Reading a Minibinder Interface on Caffeoyl-CoA O-Methyltransferase

The target is a caffeoyl-CoA O-methyltransferase from Gammaproteobacteria.

Target sequence: MTQYLVEEAIEDYAFIHTGEEPPLLQELIDKTNENMGWPQKLSGRLVGRTLKLLSAIHQPKNALEIGMFTGYSALSIAEGMPDDGRLICCETNPRAIEFAQGFYDRSEHGHKIEVIFGRALETIEKLDIELDFTFIDADKRNYLNYYNRVKEMTRTGGLIILDNVLWSGKVVQPESDIDDILVETNRVIAQDPDMENVFLTVRDGLNVVRKIR

The site combines helical residues (E34 to M36, P94 to A96, F99), strand residues E91 and F117, and loops bearing W38, F69, T70, T92, N93, R119 and R141. The binder has 94 residues.

Starting binder: GAKVIVDMFVKREDGNQKEKIYTAEVEEDEITKKVLTRLAQKYAEIAEEKLEEYIDKYPDQLISVEVYFKDENGETLAELSFYEGSGPFLQFVN

Predicted starting complex, target first:
Amino acid sequence: MTQYLVEEAIEDYAFIHTGEEPPLLQELIDKTNENMGWPQKLSGRLVGRTLKLLSAIHQPKNALEIGMFTGYSALSIAEGMPDDGRLICCETNPRAIEFAQGFYDRSEHGHKIEVIFGRALETIEKLDIELDFTFIDADKRNYLNYYNRVKEMTRTGGLIILDNVLWSGKVVQPESDIDDILVETNRVIAQDPDMENVFLTVRDGLNVVRKIR
Amino acid sequence: GAKVIVDMFVKREDGNQKEKIYTAEVEEDEITKKVLTRLAQKYAEIAEEKLEEYIDKYPDQLISVEVYFKDENGETLAELSFYEGSGPFLQFVN
């Protein structure tokens, strides 16, 4: 059963009126779906093109992605970044890393992307950089932990973007520990005096957060 | 009919610890990508539950759960992998 936040026809209208991904990224989508043979949890065009536009507007030099998977969002972010920008991607699945790296090696934006194998919190602890732009799209149980760590490393004016913040609507009537963590993360961000944000009802919810202090 | 052997393993950090935690045999009319995909979806819930269990049990180690779908000769036809913090990744062999 497909779970849309809006009627399917409205979602489809937005999809067909959003600019297409570049050819290589379209090939990545096709190969992900073809090789896996079941619905993939790629961010989708609306989220991917939003990330590209935010990146293109913001022009980040130091970006982080927590949860890379097969590289759809990484290439979307990198597409908008300055040519000398650096996107660090945290990923735990070596099979997804190998798949994604194959596309990065072929992309004109791949030189901006550095994949680091391992748990994101451990990788972040070792980084000595100030972040401009972070996309969080990994295990929901750690969302608050990811937010808190990334906030400390983010420059004034930097962006933090969290995906799946509506969790198929479960945040409205939480039942599980995961649901509770997302509800708490959403509340913490909305009340954070150091941040301004917009909670977008795009796909499974996209929280765009900007550090103002 | 054809048999699909389903073997599920937990792997702990560095790969030195690999434990078979589930096995089953499933009878199918024929073995196709559609059949393997349906089986992957069926066993994904069990695999994810095991992943969470072992993450809790071994908090200092990177955990993965790998599900192998094999023919009756033992040759791998597809592999479904789960890692902490990542989505499931299904690969068809060949």

All structures and binding outcomes here are computed, not measured. Substitutions are always in the binder, and each mutant is compared with the parent sequence, the best design up to that point.

Which binds the target more strongly, F89K or the parent sequence? The parent, by a large predicted margin. Binder F89, on strand 5, rests against target F69, T70, R95 and F99. With lysine, the complex cannot be modelled reliably, probably because a positive charge suits neither the aromatic rings nor the arginine.

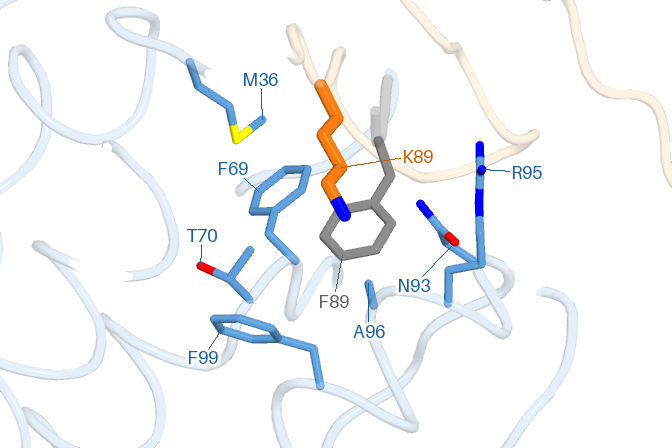
F89K among target F69, T70, R95 and F99, with the old side chain gray, the new one orange and target residues blue. Dashes in these pictures mark polar contacts in a single prediction; the discussion ignores those that don't recur across predictions.

Do L62I and E79P together cost any binding? Yes, a great deal is predicted to be lost. In a binder loop, isoleucine keeps leucine's contact with target F117 but loses target T92. On strand 4, proline still touches target R95 but cannot form glutamate's salt bridge, and it may distort the strand. New hydrogen bonds elsewhere do not compensate, and the blame cannot be divided.

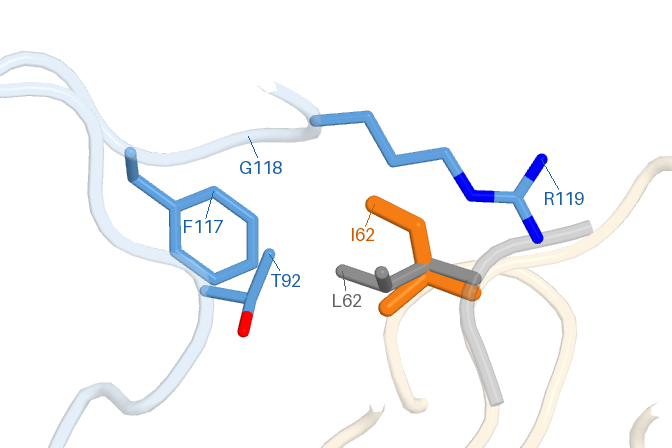
L62I beside target T92 and F117.

Could Q41M with L90T cost the binder some grip? Yes, the modelled grip loosens. Methionine on helix 1 lies against target W38 as glutamine did. On strand 5, leucine reached target M36 and W38, while threonine reaches only M36. Less cover for the tryptophan is a plausible cause, though neither substitution is tested alone.

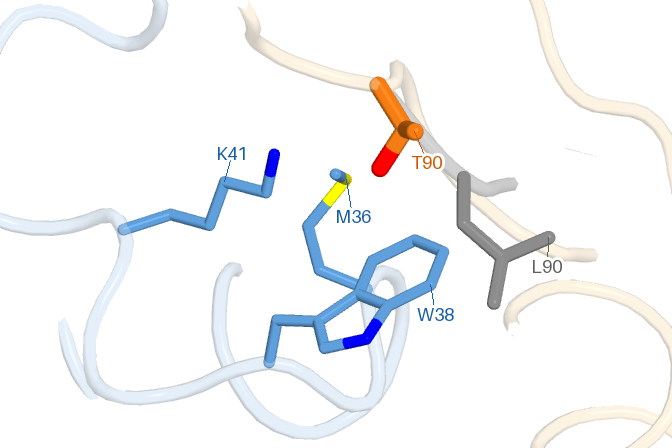
L90T near target M36 and W38, with the old binder laid onto the new pose.

Does E52Q hurt or help binding? Neither, in the prediction. On helix 1, a salt bridge to target R141 becomes a hydrogen bond, so a neutral polar partner seems sufficient. The parent sequence stays.

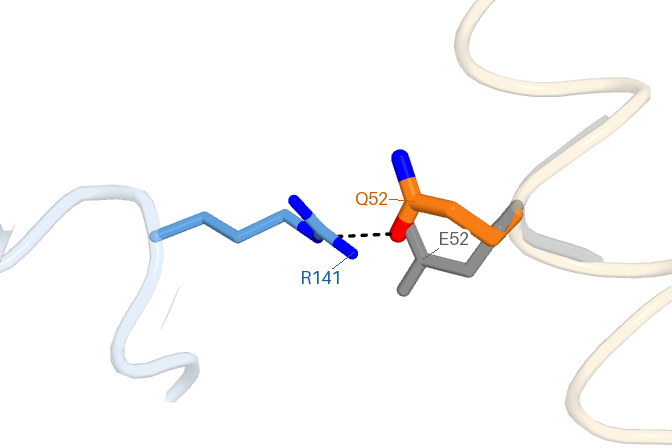
E52Q facing target R141.

How does Q41N rate: helpful, harmful or neutral? It is computed to be neutral. The shorter amide still leans on target W38 and adds a hydrogen bond to it, without evident benefit. The binder keeps Q41.

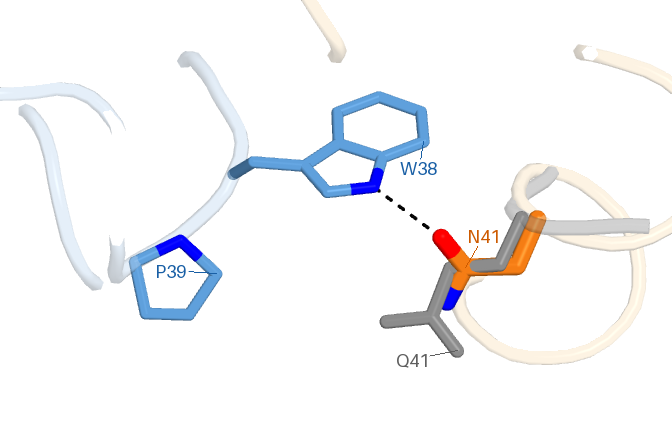
Q41N next to target W38 and P39.

How does L62K rank against the parent sequence? The parent is predicted to bind more strongly. Leucine fits against target T92 and F117, whereas lysine only grazes F117, and binder S81 loses its hydrogen bond to target N93. This patch appears to prefer a nonpolar side chain of leucine's shape.

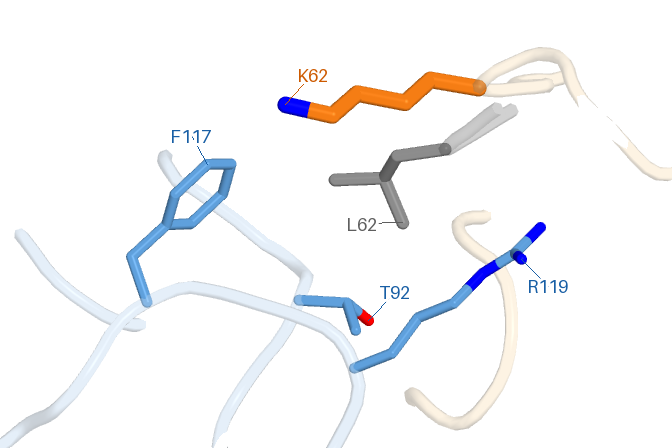
L62K near target T92, F117 and R119.

Does D60E cost anything in binding? No, predicted binding holds. Either acid in this binder loop only brushes target R119, so the extra length seems to offer little. The substitution is not kept.

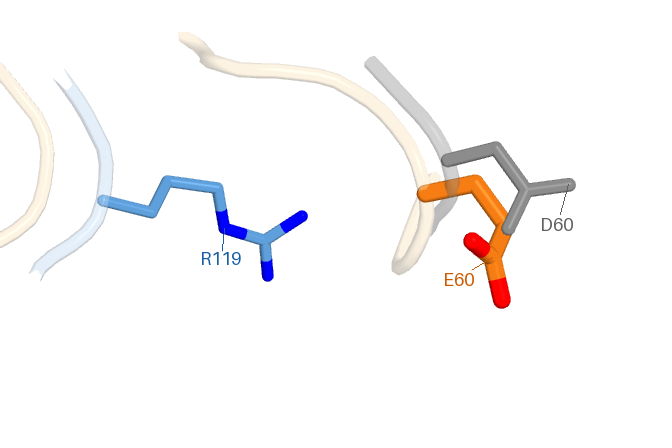
D60E near target R119.

Could S86Q weaken the binder's hold? Yes, the computed hold is weaker. The loop serine donates a hydrogen bond to target E91. Glutamine presses against target F69 and E91 without that bond, and the link from binder S81 to target N93 also goes. Added bulk is apparently a poor trade for a well-placed hydroxyl.

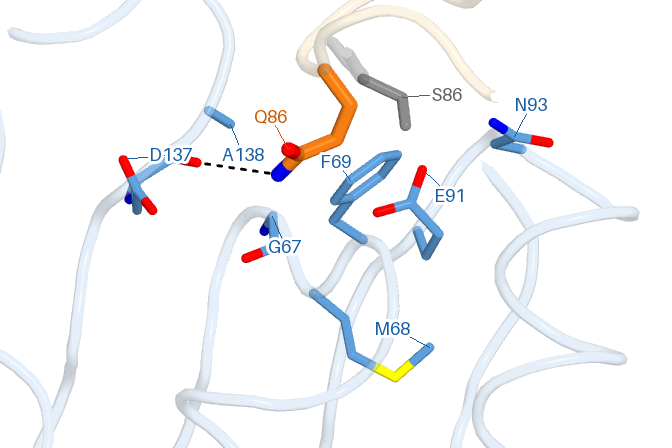
S86Q beside target F69 and E91.

Does E79K help or hurt? It is predicted to hurt. The salt bridge to target R95 gives way to two positive charges close together, which probably repel. Binder contacts with target M36, N93 and R119 shift or vanish too.

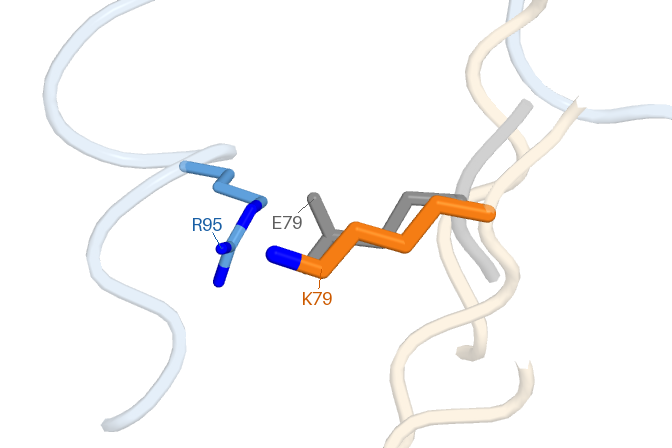
E79K facing target R95.

Is Y83W helpful, harmful or neutral? Helpful, by the prediction. On strand 4, tyrosine lies over target T92, N93 and P94 and hydrogen bonds to target R95. Tryptophan gives up that bond but keeps the other three contacts and reaches target F117, while binder F89 gains target A96. The broader ring seems to outweigh several lost polar contacts, including binder E66's salt bridge to target R95. This mutant becomes the parent sequence.

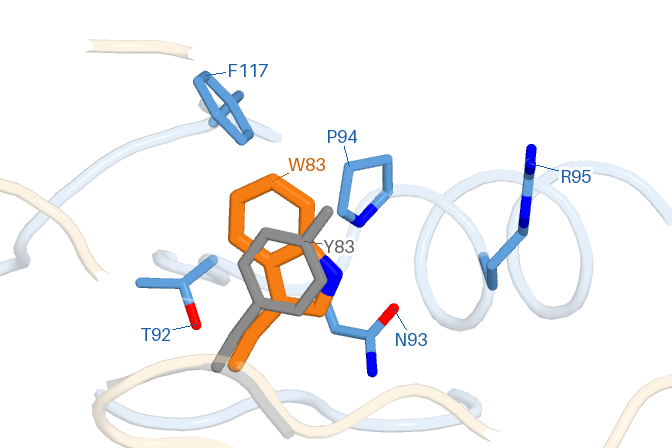
Y83W against target T92, N93, P94 and F117.

Which binds more strongly, F89A or the new parent sequence? The parent is predicted to be far stronger. Phenylalanine spans target F69, T70, R95, A96 and F99, while alanine touches only F69. As with lysine, the likely problem is the loss of a ring that fills this pocket.

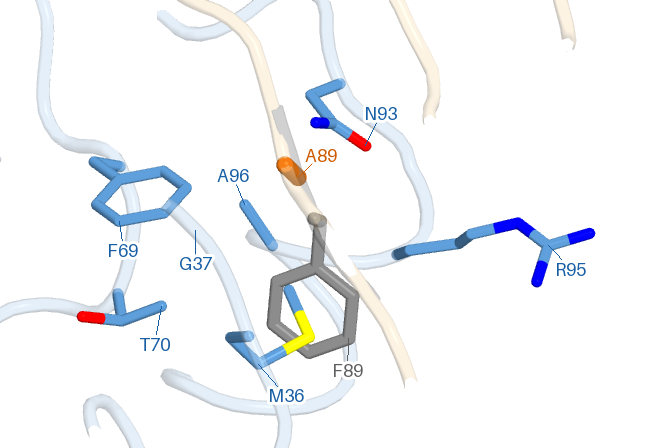
F89A among target F69, T70, R95 and A96.

Is there a binding cost to F82H? No, there is a predicted gain. Neither side chain at this strand 4 position makes lasting contact with the target. Binder Q61 recovers a backbone hydrogen bond to target R119, but the contacts do not really explain the result. H82 joins W83 in the parent sequence.

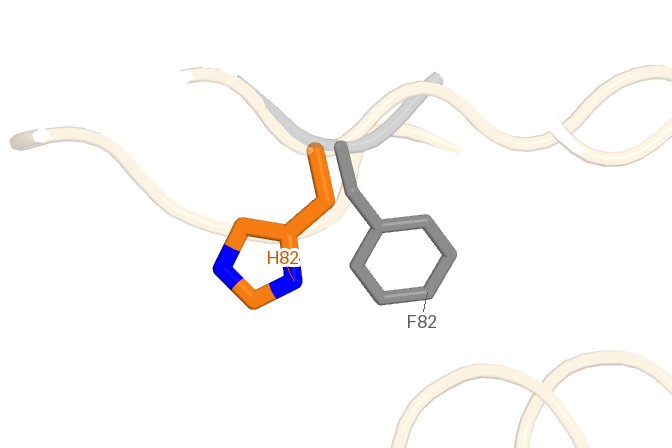
F82H, with no target residue close enough to draw.

Could E79I with S86T loosen the grip? Yes, it loosens in the model. Isoleucine touches target R95 but forfeits the salt bridge, while threonine preserves the hydrogen bond to target E91. The missing charge is the likelier cause, in line with E79K, though this pair cannot prove it.

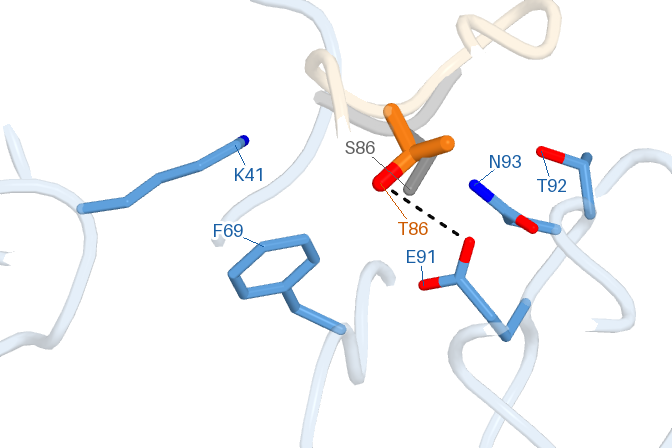
S86T beside target E91.

Do K33S and P59E together hurt or help? They hurt predicted binding. Serine on helix 1 drops lysine's marginal contact with target E34. In the loop, glutamate only skims target R119, and the backbone hydrogen bond made by proline disappears. Proline's rigidity may position that backbone, but either substitution could be responsible.

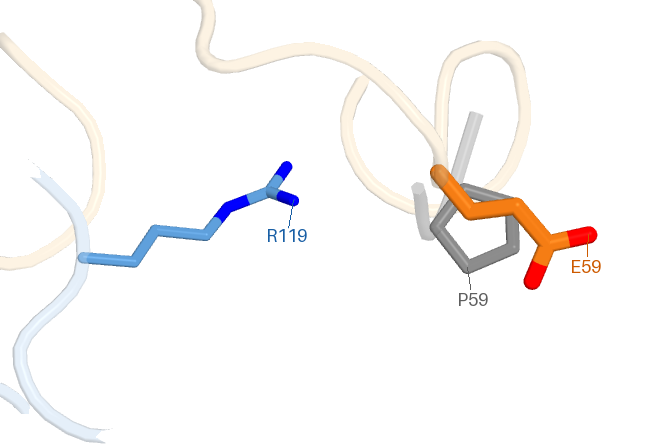
P59E near target R119.

How does S81T with E84N rate? The pair is computed to be harmful. Threonine on strand 4 adds a backbone hydrogen bond to target N93 and a contact with target R95. Asparagine in the next loop retains the backbone bond to target T92 but loses the salt bridge to target R119, and binder P59 and Q61 release that arginine too. Losing R119 may outweigh the gains, although the two effects are not separated.

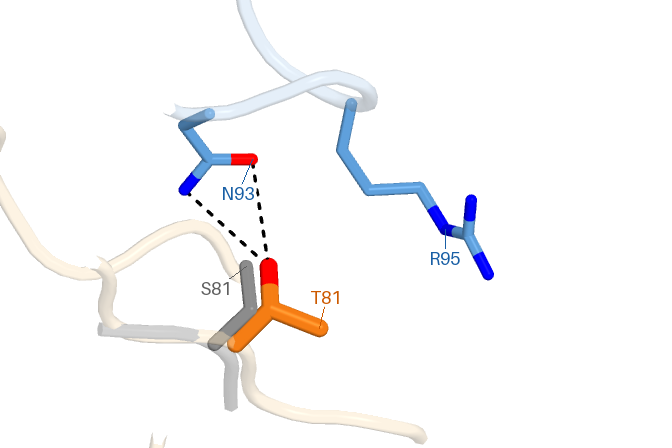
S81T next to target N93 and R95.

Which ranks higher for binding, F92T or the parent sequence? They look equivalent in the prediction. Threonine on strand 5 gives up phenylalanine's contact with target N35, suggesting that this contact contributes little. The binder keeps F92.

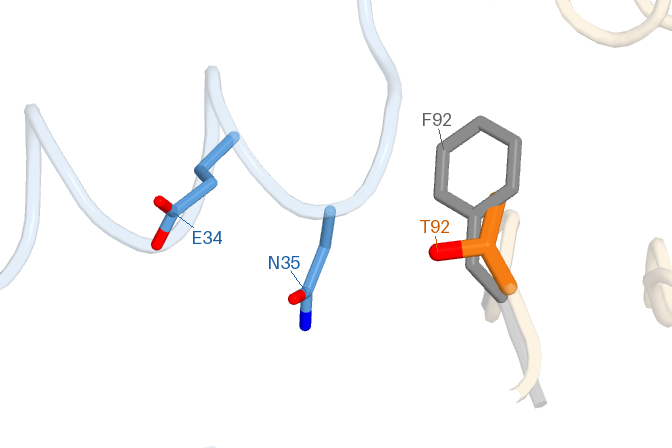
F92T near target E34 and N35.

Do E52D and W83Y together cost any binding? Yes, modelled binding falls. Aspartate maintains the salt bridge to target R141, while tyrosine keeps target T92, N93 and P94 but no longer reaches target F117. This mirrors the earlier gain from tryptophan, though E52D may contribute.

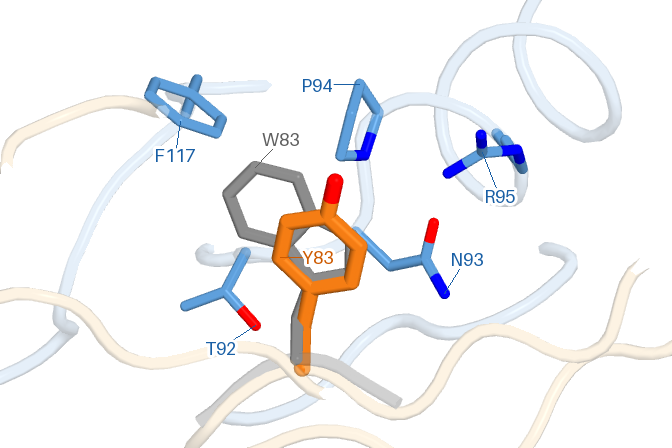
W83Y beside target T92, N93, P94 and F117.

Could T37S with Q91S cost some grip? No, the predicted grip tightens. Serine on helix 1 settles against target G37, which threonine only grazed. On strand 5, serine retains a faint contact with target R95 and loses one with target N35. Smaller side chains may allow a closer approach, but some contacts with target W38 and N93 disappear, so the explanation is uncertain and neither substitution earns sole credit. Both are kept.

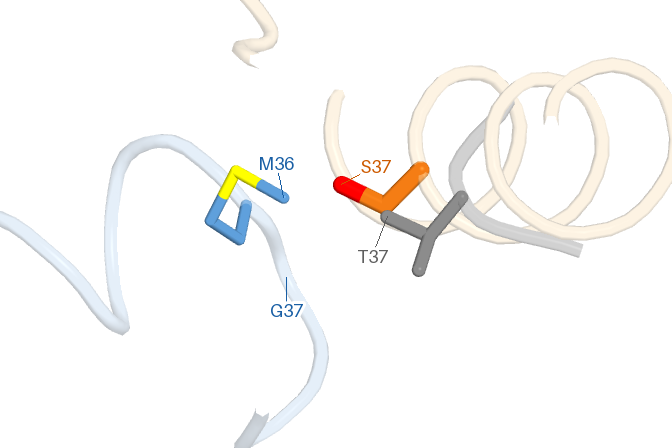
T37S beside target M36 and G37.

This mutant is the best overall, carrying T37S, F82H, Y83W and Q91S. Its interface is modelled with confidence, and it is predicted to bind far better than the starting design.

Final binder: GAKVIVDMFVKREDGNQKEKIYTAEVEEDEITKKVLSRLAQKYAEIAEEKLEEYIDKYPDQLISVEVYFKDENGETLAELSHWEGSGPFLSFVN

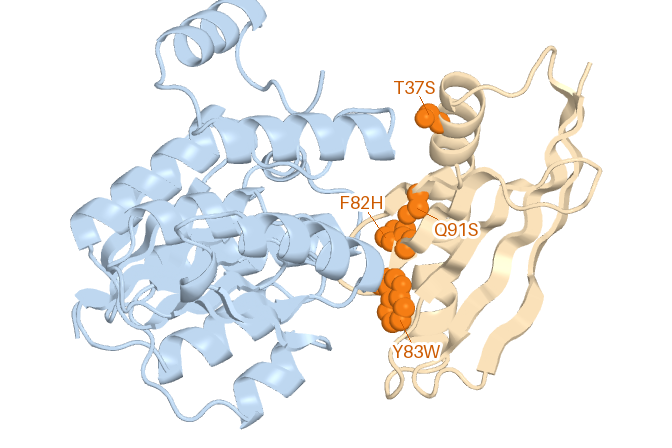
The final complex, with the target pale blue, the binder pale orange and side chains that differ from the start as orange spheres.

The predictions favor a binder built around two aromatic side chains: phenylalanine at 89, filling the pocket formed by target F69, T70, R95, A96 and F99, and tryptophan at 83, stretching from target P94 to F117. Leucine at binder 62 also covers target T92 and F117, and with less certainty, leucine suits binder 90 beside target M36.

Around these, the predictions favor glutamate at binder 79 for target R95 and a small hydroxyl at binder 86 for target E91. Evidence from paired substitutions also supports binder P59 and E84 for holding target R119, and serines at binder 37 and 91. Histidine is favored at binder 82 for unclear reasons, while binder 41, 52, 60 and 92 tolerate the single substitutions tried. The changes to avoid are lysine at binder 62, 79 or 89, shrinking the ring at 89, and trading the hydroxyl at 86 for a longer amide.